Reading a nanobody interface with the toxin RelE

The starting design is a 117-residue nanobody modelled against RelE, an addiction module toxin from Campylobacter. It sits across the target's C-terminal helix and neighboring strands, using both its CDR loops and its framework.

Target sequence: MYEIVYYNNKITKFINSLESSYKEKAYKMIQELAINGNKLDEQHSKTRCDDIFKIRLKTPRHSIRIFYAFETKLFILHAYAKKDNATKNKDLEICVKRLKDIKRMLTV

Starting design: EVQLVESGGGLVQPGGSLTLSCAASGFTVSNYNLAWYRQAPGKKRELVAFILVEGLAIYMDSVKGRFTISRDNAKNSVYLQMNSLRAEDTAVYYCAAARPGTGRVSWGQGTLVTVSS

Numbering is sequential along each chain, with no antibody scheme. The binder's CDR2 covers target Val5, Tyr7, Phe75, Met105 and Leu106, while its CDR3 forms backbone hydrogen bonds with target Asp101 and Arg104. Its framework reaches the target's tail and forms salt bridges with target Glu3 and Lys73.

All structures and binding effects here are computed, not measured. Each step mutates the current lead, meaning the best binder so far.

Problem: In CDR2, Glu54 lies against target Tyr7 and hydrogen-bonds to Asn8, while Leu56 rests on target Val5 and Tyr7. Can Glu54Phe/Leu56Lys be regarded as beneficial?

Solution: No, it is predicted to be detrimental. Phe54 only grazes the target and Lys56 finds no lasting partner. A charge probably suits this nonpolar patch poorly, though either mutation could be responsible.

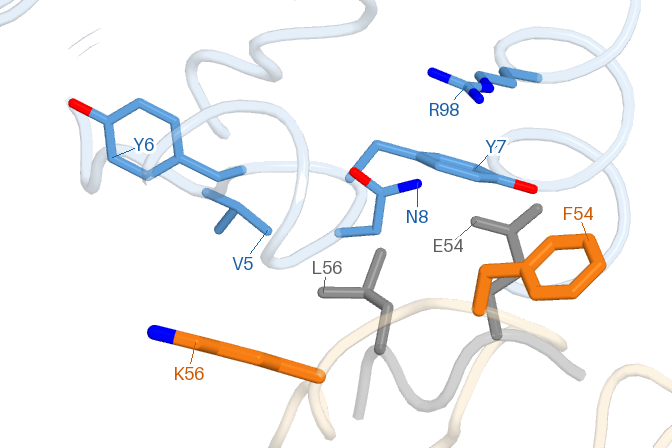
Glu54Phe/Leu56Lys, with old side chains gray, new ones orange, and target residues including Val5, Tyr7 and Asn8 blue. Only one of the repeated predictions is pictured each time, with dashes for its possible hydrogen bonds; the text counts only contacts that most of the models share.

Problem: Asn33 in CDR1 leans on target Met105. What is the call on Asn33Asp: keep, cut, or indifferent?

Solution: Indifferent; predicted binding is about flat, so the lead stands. Asp33 gains a salt bridge with target Arg104 but sits near the negative target Asp101, and the two effects may cancel.

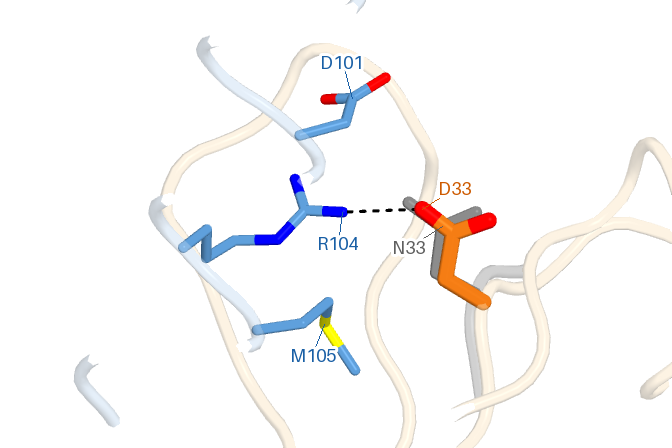
Asn33Asp with target Asp101, Arg104 and Met105.

Problem: Leu34 in CDR1 grazes target Met105, Glu54 contacts target Tyr7 and Asn8, and Gly103 in CDR3 brushes target Arg104. What is Leu34Tyr/Glu54Leu/Gly103Glu likely to do to binding?

Solution: It is predicted to diminish it greatly. No reliable pose emerges, so contacts cannot explain the loss.

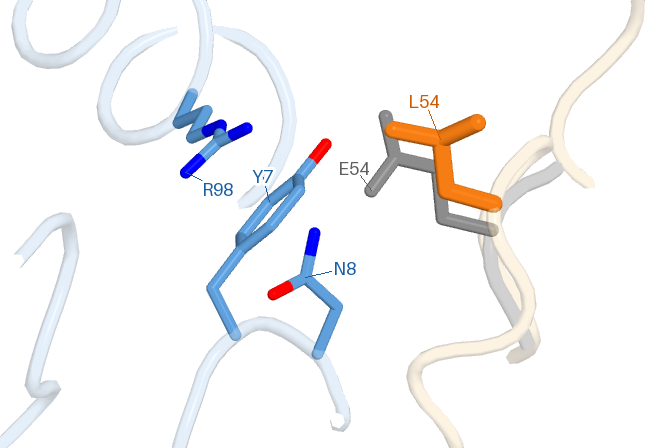
Glu54Leu with target Tyr7, Asn8 and Arg98.

Problem: Leu56 covers target Val5 and Tyr7, and Pro100 in CDR3 skims target Asp101. Is Leu56Phe/Pro100Asn beneficial?

Solution: No, it is computed to be highly detrimental. The binder's placement becomes uncertain, and neither mutation can be singled out.

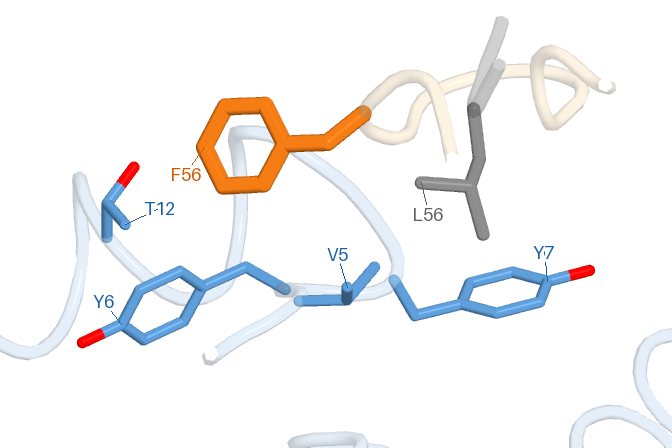
Leu56Phe with target Val5, Tyr6 and Tyr7.

Problem: Ile58 in CDR2 sits against target Val5, Lys73 and Phe75. Is Ile58Val a keep, a cut, or indifferent?

Solution: Keep; predicted binding improves, making this the current lead. Val58 retains target Lys73 and Phe75, and binder Trp107 now meets target Val108. Valine is still branched and nonpolar but one carbon smaller, which may let the surfaces settle together.

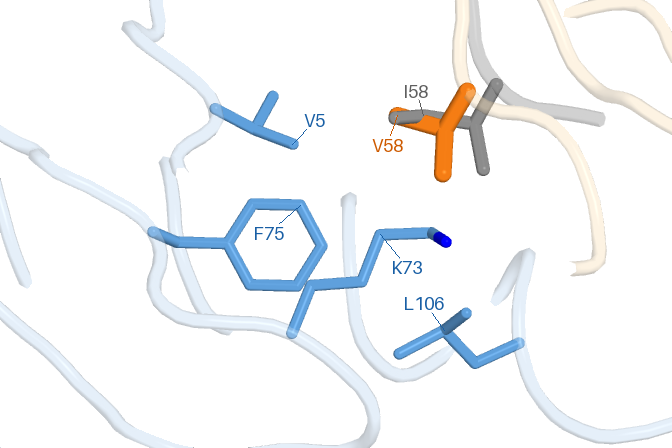
Ile58Val with target Val5, Lys73 and Phe75.

Problem: Phe50 in CDR2 now presses on target Ile102, Met105 and Leu106, and Leu56 on target Val5, Tyr7 and Ile102. How is Phe50Ser/Leu56Phe likely to affect binding?

Solution: Predicted binding falls sharply, with no dependable pose. Small, polar serine probably cannot replace a ring on this hydrophobic surface, but Leu56Phe also appears in an earlier loss.

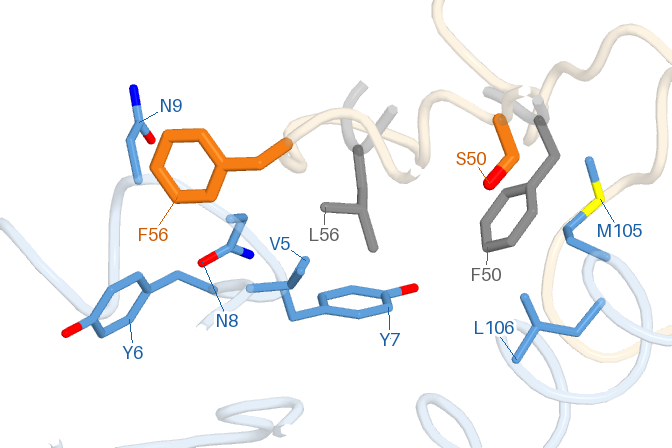
Phe50Ser/Leu56Phe with target Val5, Tyr7, Met105 and Leu106.

Problem: Asn33 touches target Met105, and Leu56 spans target Val5, Tyr7 and Ile102. Can Asn33Trp/Leu56Tyr be considered beneficial?

Solution: No, it is modelled as detrimental. Trp33 reaches target Tyr7, Asp101, Ile102 and Met105, but Tyr56 shifts to target Tyr6, and binder Phe50 loses target Ile102. The larger rings may displace existing packing.

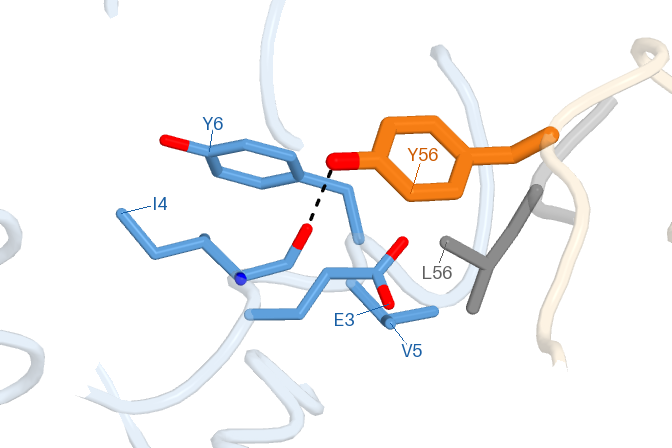
Leu56Tyr with target Val5 and Tyr6, the old binder laid onto the new pose.

Problem: Phe50 rests on target Ile102, Met105 and Leu106, while Gly103 hardly reaches target Arg104. What is the call on Phe50Trp/Gly103Tyr?

Solution: Cut; predicted binding worsens greatly. Trp50 adds target Phe75 and Tyr103 stays peripheral, but binder Asn33, Leu47 and Glu54 lose their packing. The bigger ring at position 50 may wedge its neighbors away, though it is not tested alone.

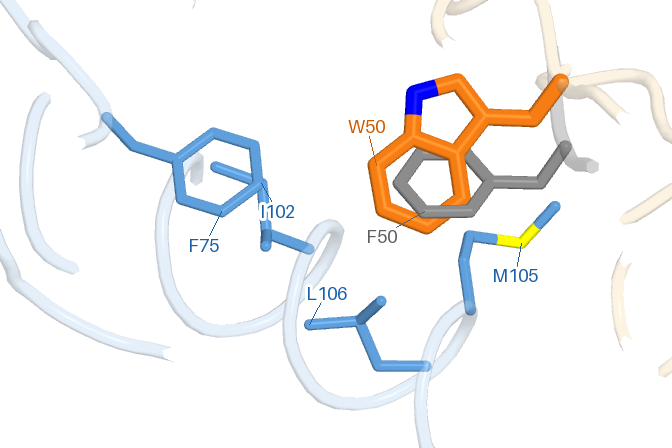
Phe50Trp with target Phe75, Ile102, Met105 and Leu106.

Problem: In CDR3, Pro100 skims target Asp101, Gly101 makes a backbone hydrogen bond with it, and Gly103 brushes target Arg104. What is Pro100Gln/Gly101Arg/Gly103Asn likely to do to binding?

Solution: It is predicted to enhance it, and all three mutations join the current lead. Gln100 hydrogen-bonds to target Asp101 and makes a backbone bond with target Arg104, while Arg101 and Asn103 engage little. Binder Leu52 also gains target Asp101. The loop may better suit this charged stretch of helix, but the credit belongs to the set.

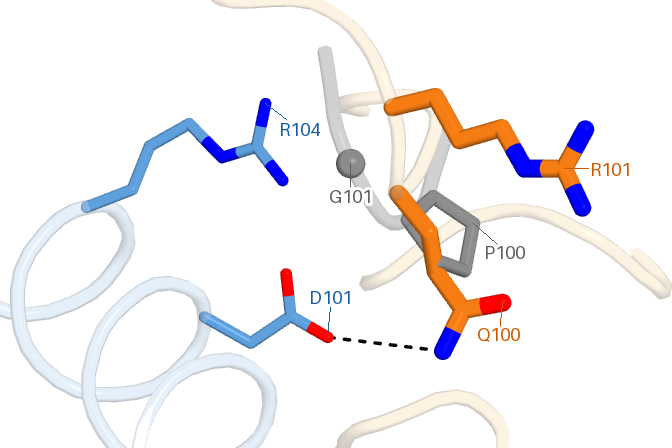
Pro100Gln/Gly101Arg with target Asp101 and Arg104.

Problem: Leu52 in CDR2 lies on target Tyr7 and Asp101. Thr102 has a backbone hydrogen bond with target Arg104, which binder Asn103 grazes. Is Leu52Arg/Thr102Gln/Asn103Trp beneficial?

Solution: No, it is predicted to be severely detrimental. Arginine may fit poorly where leucine packs, but without a trustworthy pose that is conjecture.

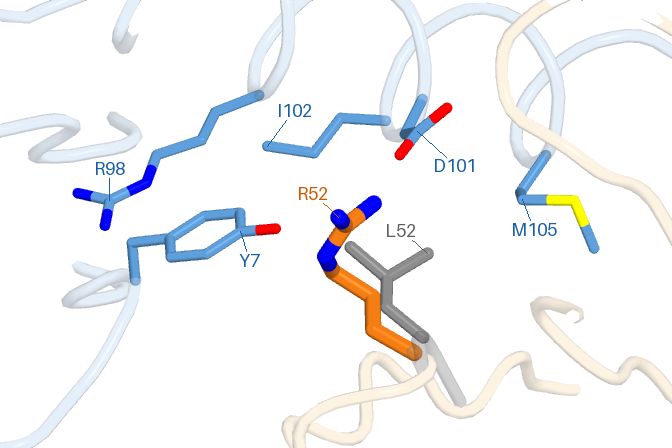
Leu52Arg laid onto the earlier pose, with target Tyr7, Arg98 and Asp101.

Problem: Ala35 in CDR1 has only glancing contact with target Met105. Keep, cut, or indifferent for Ala35Thr?

Solution: Cut; computed binding worsens greatly. Thr35 adds no real contact, and although binder Asn103 gains a hydrogen bond, binder Tyr37 loses its bond to the backbone of target Met105, and binder Phe50 and Leu52 lose some packing. There may be no room for a branched side chain here.

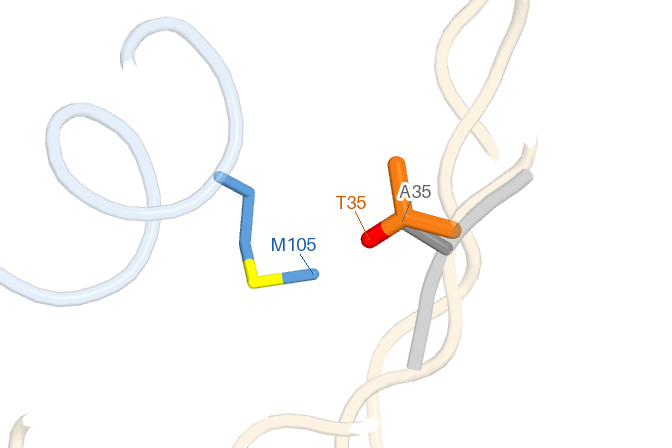
Ala35Thr with target Met105.

Problem: Thr102 makes a backbone hydrogen bond with target Arg104, which binder Asn103 just reaches. What is Thr102Gly/Asn103Gly likely to do?

Solution: Likely nothing; predicted binding is similar and the lead stands. The backbone bond passes to binder Gly103, suggesting that neither side chain is essential here.

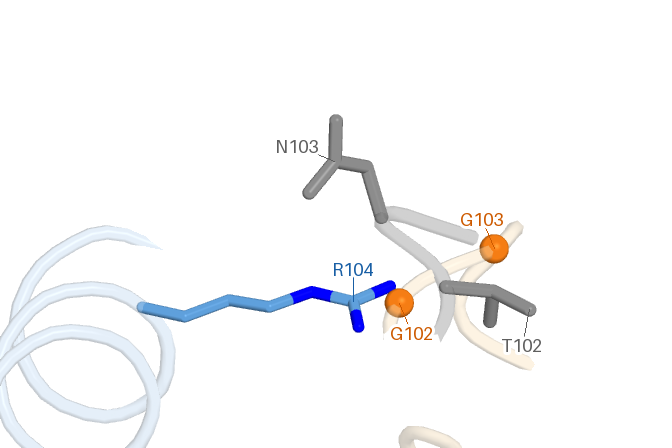
Thr102Gly/Asn103Gly with target Arg104, the old binder laid onto the new pose.

Problem: Phe50 covers target Ile102, Met105 and Leu106, and Arg99 in CDR3 has a backbone hydrogen bond with target Arg104. Does Phe50Trp/Arg99Asp benefit engagement of the target?

Solution: No, it is predicted to be highly detrimental, leaving no credible pose. Tryptophan at position 50 again accompanies a large loss, though the charge reversal could also matter.

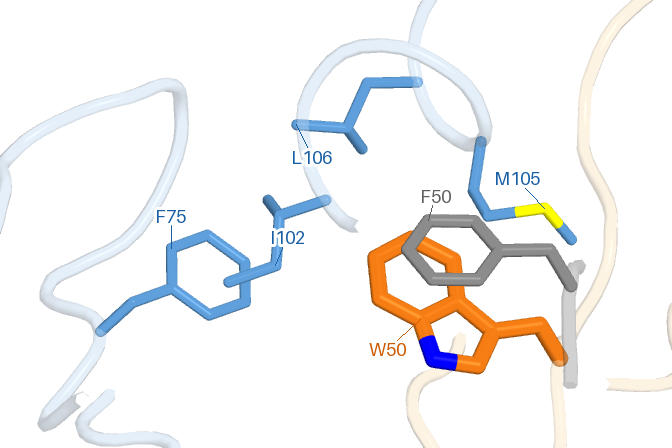
Phe50Trp with target Phe75, Ile102, Met105 and Leu106.

Problem: Leu56 nestles against target Val5 and Tyr7. What is the call on Leu56Met?

Solution: Cut; modelled binding worsens. Met56 adds target Tyr6, Phe75 and Ile102, while binder Leu52 loses target Asp101. Touching more need not mean fitting better, and leucine's less flexible, branched shape may suit this patch.

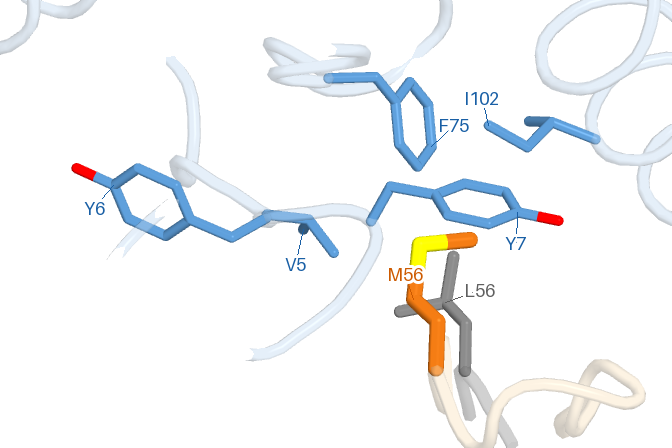
Leu56Met with target Val5, Tyr6, Tyr7, Phe75 and Ile102.

Problem: Thr102 has a backbone hydrogen bond with target Arg104, while the binder's own Arg104, in CDR3, has no stable partner. What is Thr102Gly/Arg104Phe likely to do to binding?

Solution: It is predicted to enhance it, and both mutations enter the current lead. Gly102 keeps the bond, Phe104 lies on target Arg104 and Met105, and binder Glu54 gains a salt bridge with target Arg98. Replacing a positive charge with a ring beside a target arginine plausibly helps, though the glycine may contribute.

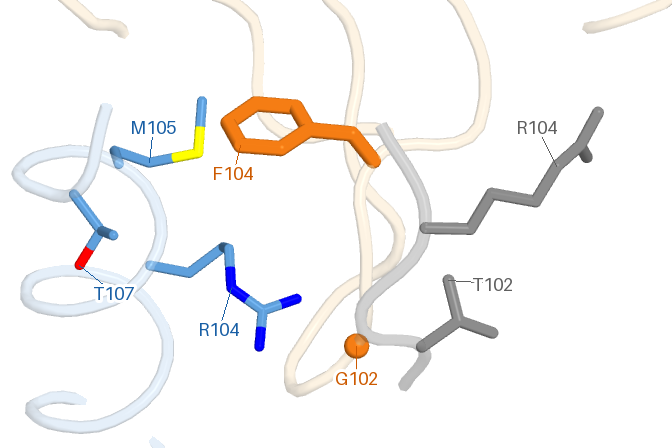
Thr102Gly/Arg104Phe with target Arg104, Met105 and Thr107.

Problem: Leu56 meets target Val5, Tyr7 and Ile102, Asn103 now hydrogen-bonds to target Arg104, and Phe104 covers target Arg104 and Met105. Is Leu56Met/Asn103Gly/Phe104Thr beneficial?

Solution: No, it is computed to be strongly detrimental. Met56 spreads out as before and Gly103 makes a backbone bond with target Arg104, but Thr104 scarcely reaches the target. Losing the ring probably compounds the cost of methionine.

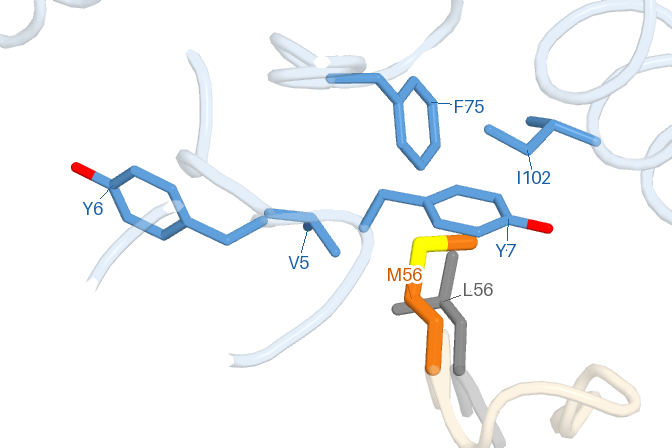
Leu56Met with target Val5, Tyr7, Phe75 and Ile102.

Problem: Leu52 is tucked against target Tyr7 and Asp101. Keep, cut, or indifferent for Leu52Asn?

Solution: Cut; predicted binding worsens greatly. Asn52 only brushes target Tyr7, and binder Glu54 trades its bonds with target Tyr7 and Arg98 for one with Asn8. Since asparagine is of broadly similar size, leucine's nonpolar surface seems to be what matters.

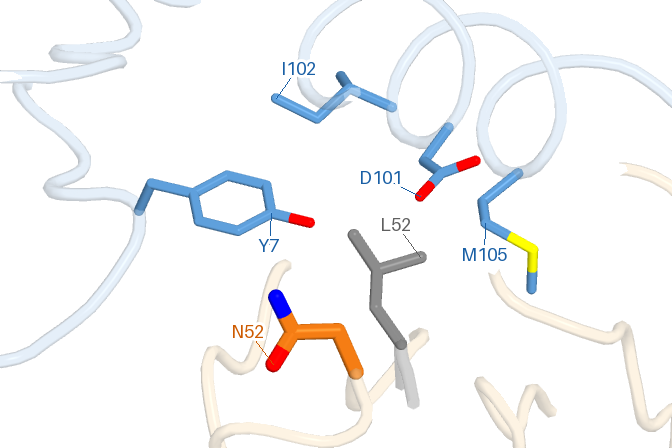
Leu52Asn with target Tyr7 and Asp101.

Problem: Ala57 in CDR2 has no lasting target contact, Gln100 now only skims target Asp101, and Asn103 hydrogen-bonds to target Arg104. What is Ala57Ile/Gln100Pro/Asn103Gly likely to do?

Solution: Likely nothing; computed binding is about level and the lead stands. Ile57 finds no partner, while Pro100 and Gly103 touch only lightly. The lost hydrogen bond is apparently worth little.

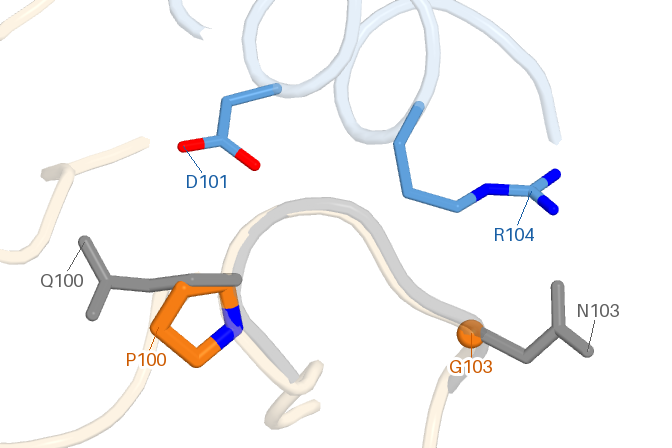
Gln100Pro/Asn103Gly with target Asp101 and Arg104.

Problem: Leu56 rests on target Val5, Tyr7 and Ile102, Gly102 has a backbone bond with target Arg104, and Phe104 lies on target Arg104 and Met105. Can Leu56Val/Gly102Thr/Phe104Arg be regarded as beneficial?

Solution: No, it is predicted to be very detrimental. Thr102 preserves the bond, but Val56 retains only target Tyr7, and binder Arg104 has no firm contact. Lost packing at both sites is the likely cause.

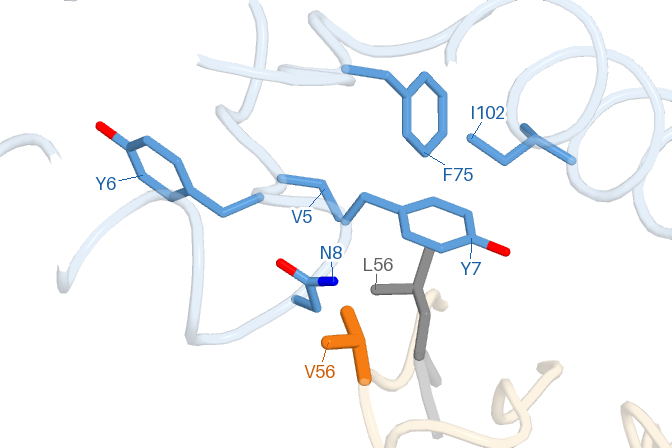
Leu56Val with target Val5, Tyr7 and Ile102.

The best design overall carries Ile58Val/Pro100Gln/Gly101Arg/Thr102Gly/Gly103Asn/Arg104Phe. It is predicted to bind far better than the start, with a confidently modelled interface.

Final design: EVQLVESGGGLVQPGGSLTLSCAASGFTVSNYNLAWYRQAPGKKRELVAFILVEGLAVYMDSVKGRFTISRDNAKNSVYLQMNSLRAEDTAVYYCAAARQRGNFVSWGQGTLVTVSS

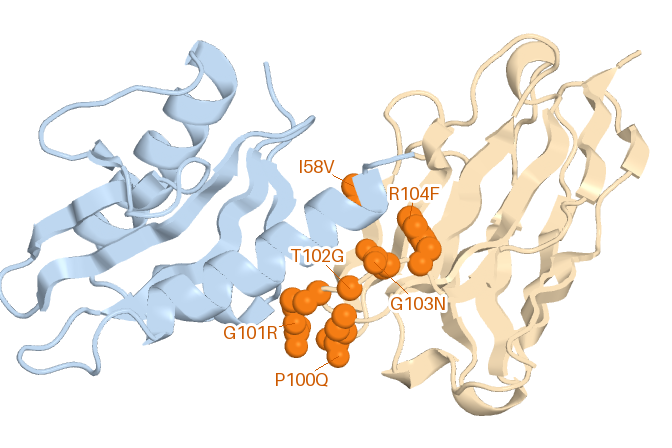
The final complex, with the target pale blue, the binder pale orange, and side chains that differ from the start as orange spheres.

For this target, the predictions favor a closely fitted nonpolar center: phenylalanine at binder position 50 against target Ile102, Met105 and Leu106, leucines at 52 and 56 around target Tyr7, and valine at 58 beside target Lys73 and Phe75. In CDR3 they favor Phe104 over target Arg104 and Met105, a backbone bond with that arginine, and Arg101, which ends up salt-bridged to target Asp101, although these mutations are tested only in groups.

Around that center, the favored design pairs binder Glu54, Asp61 and Lys64 with target Arg98, Lys73 and Glu3, respectively, while binder Tyr37 bonds to the backbone of target Met105. The predictions argue against added bulk at binder position 35, a polar residue at 52 and methionine at 56. Less directly, they also disfavor the other replacements tried for Leu56, and either shrinking or enlarging Phe50.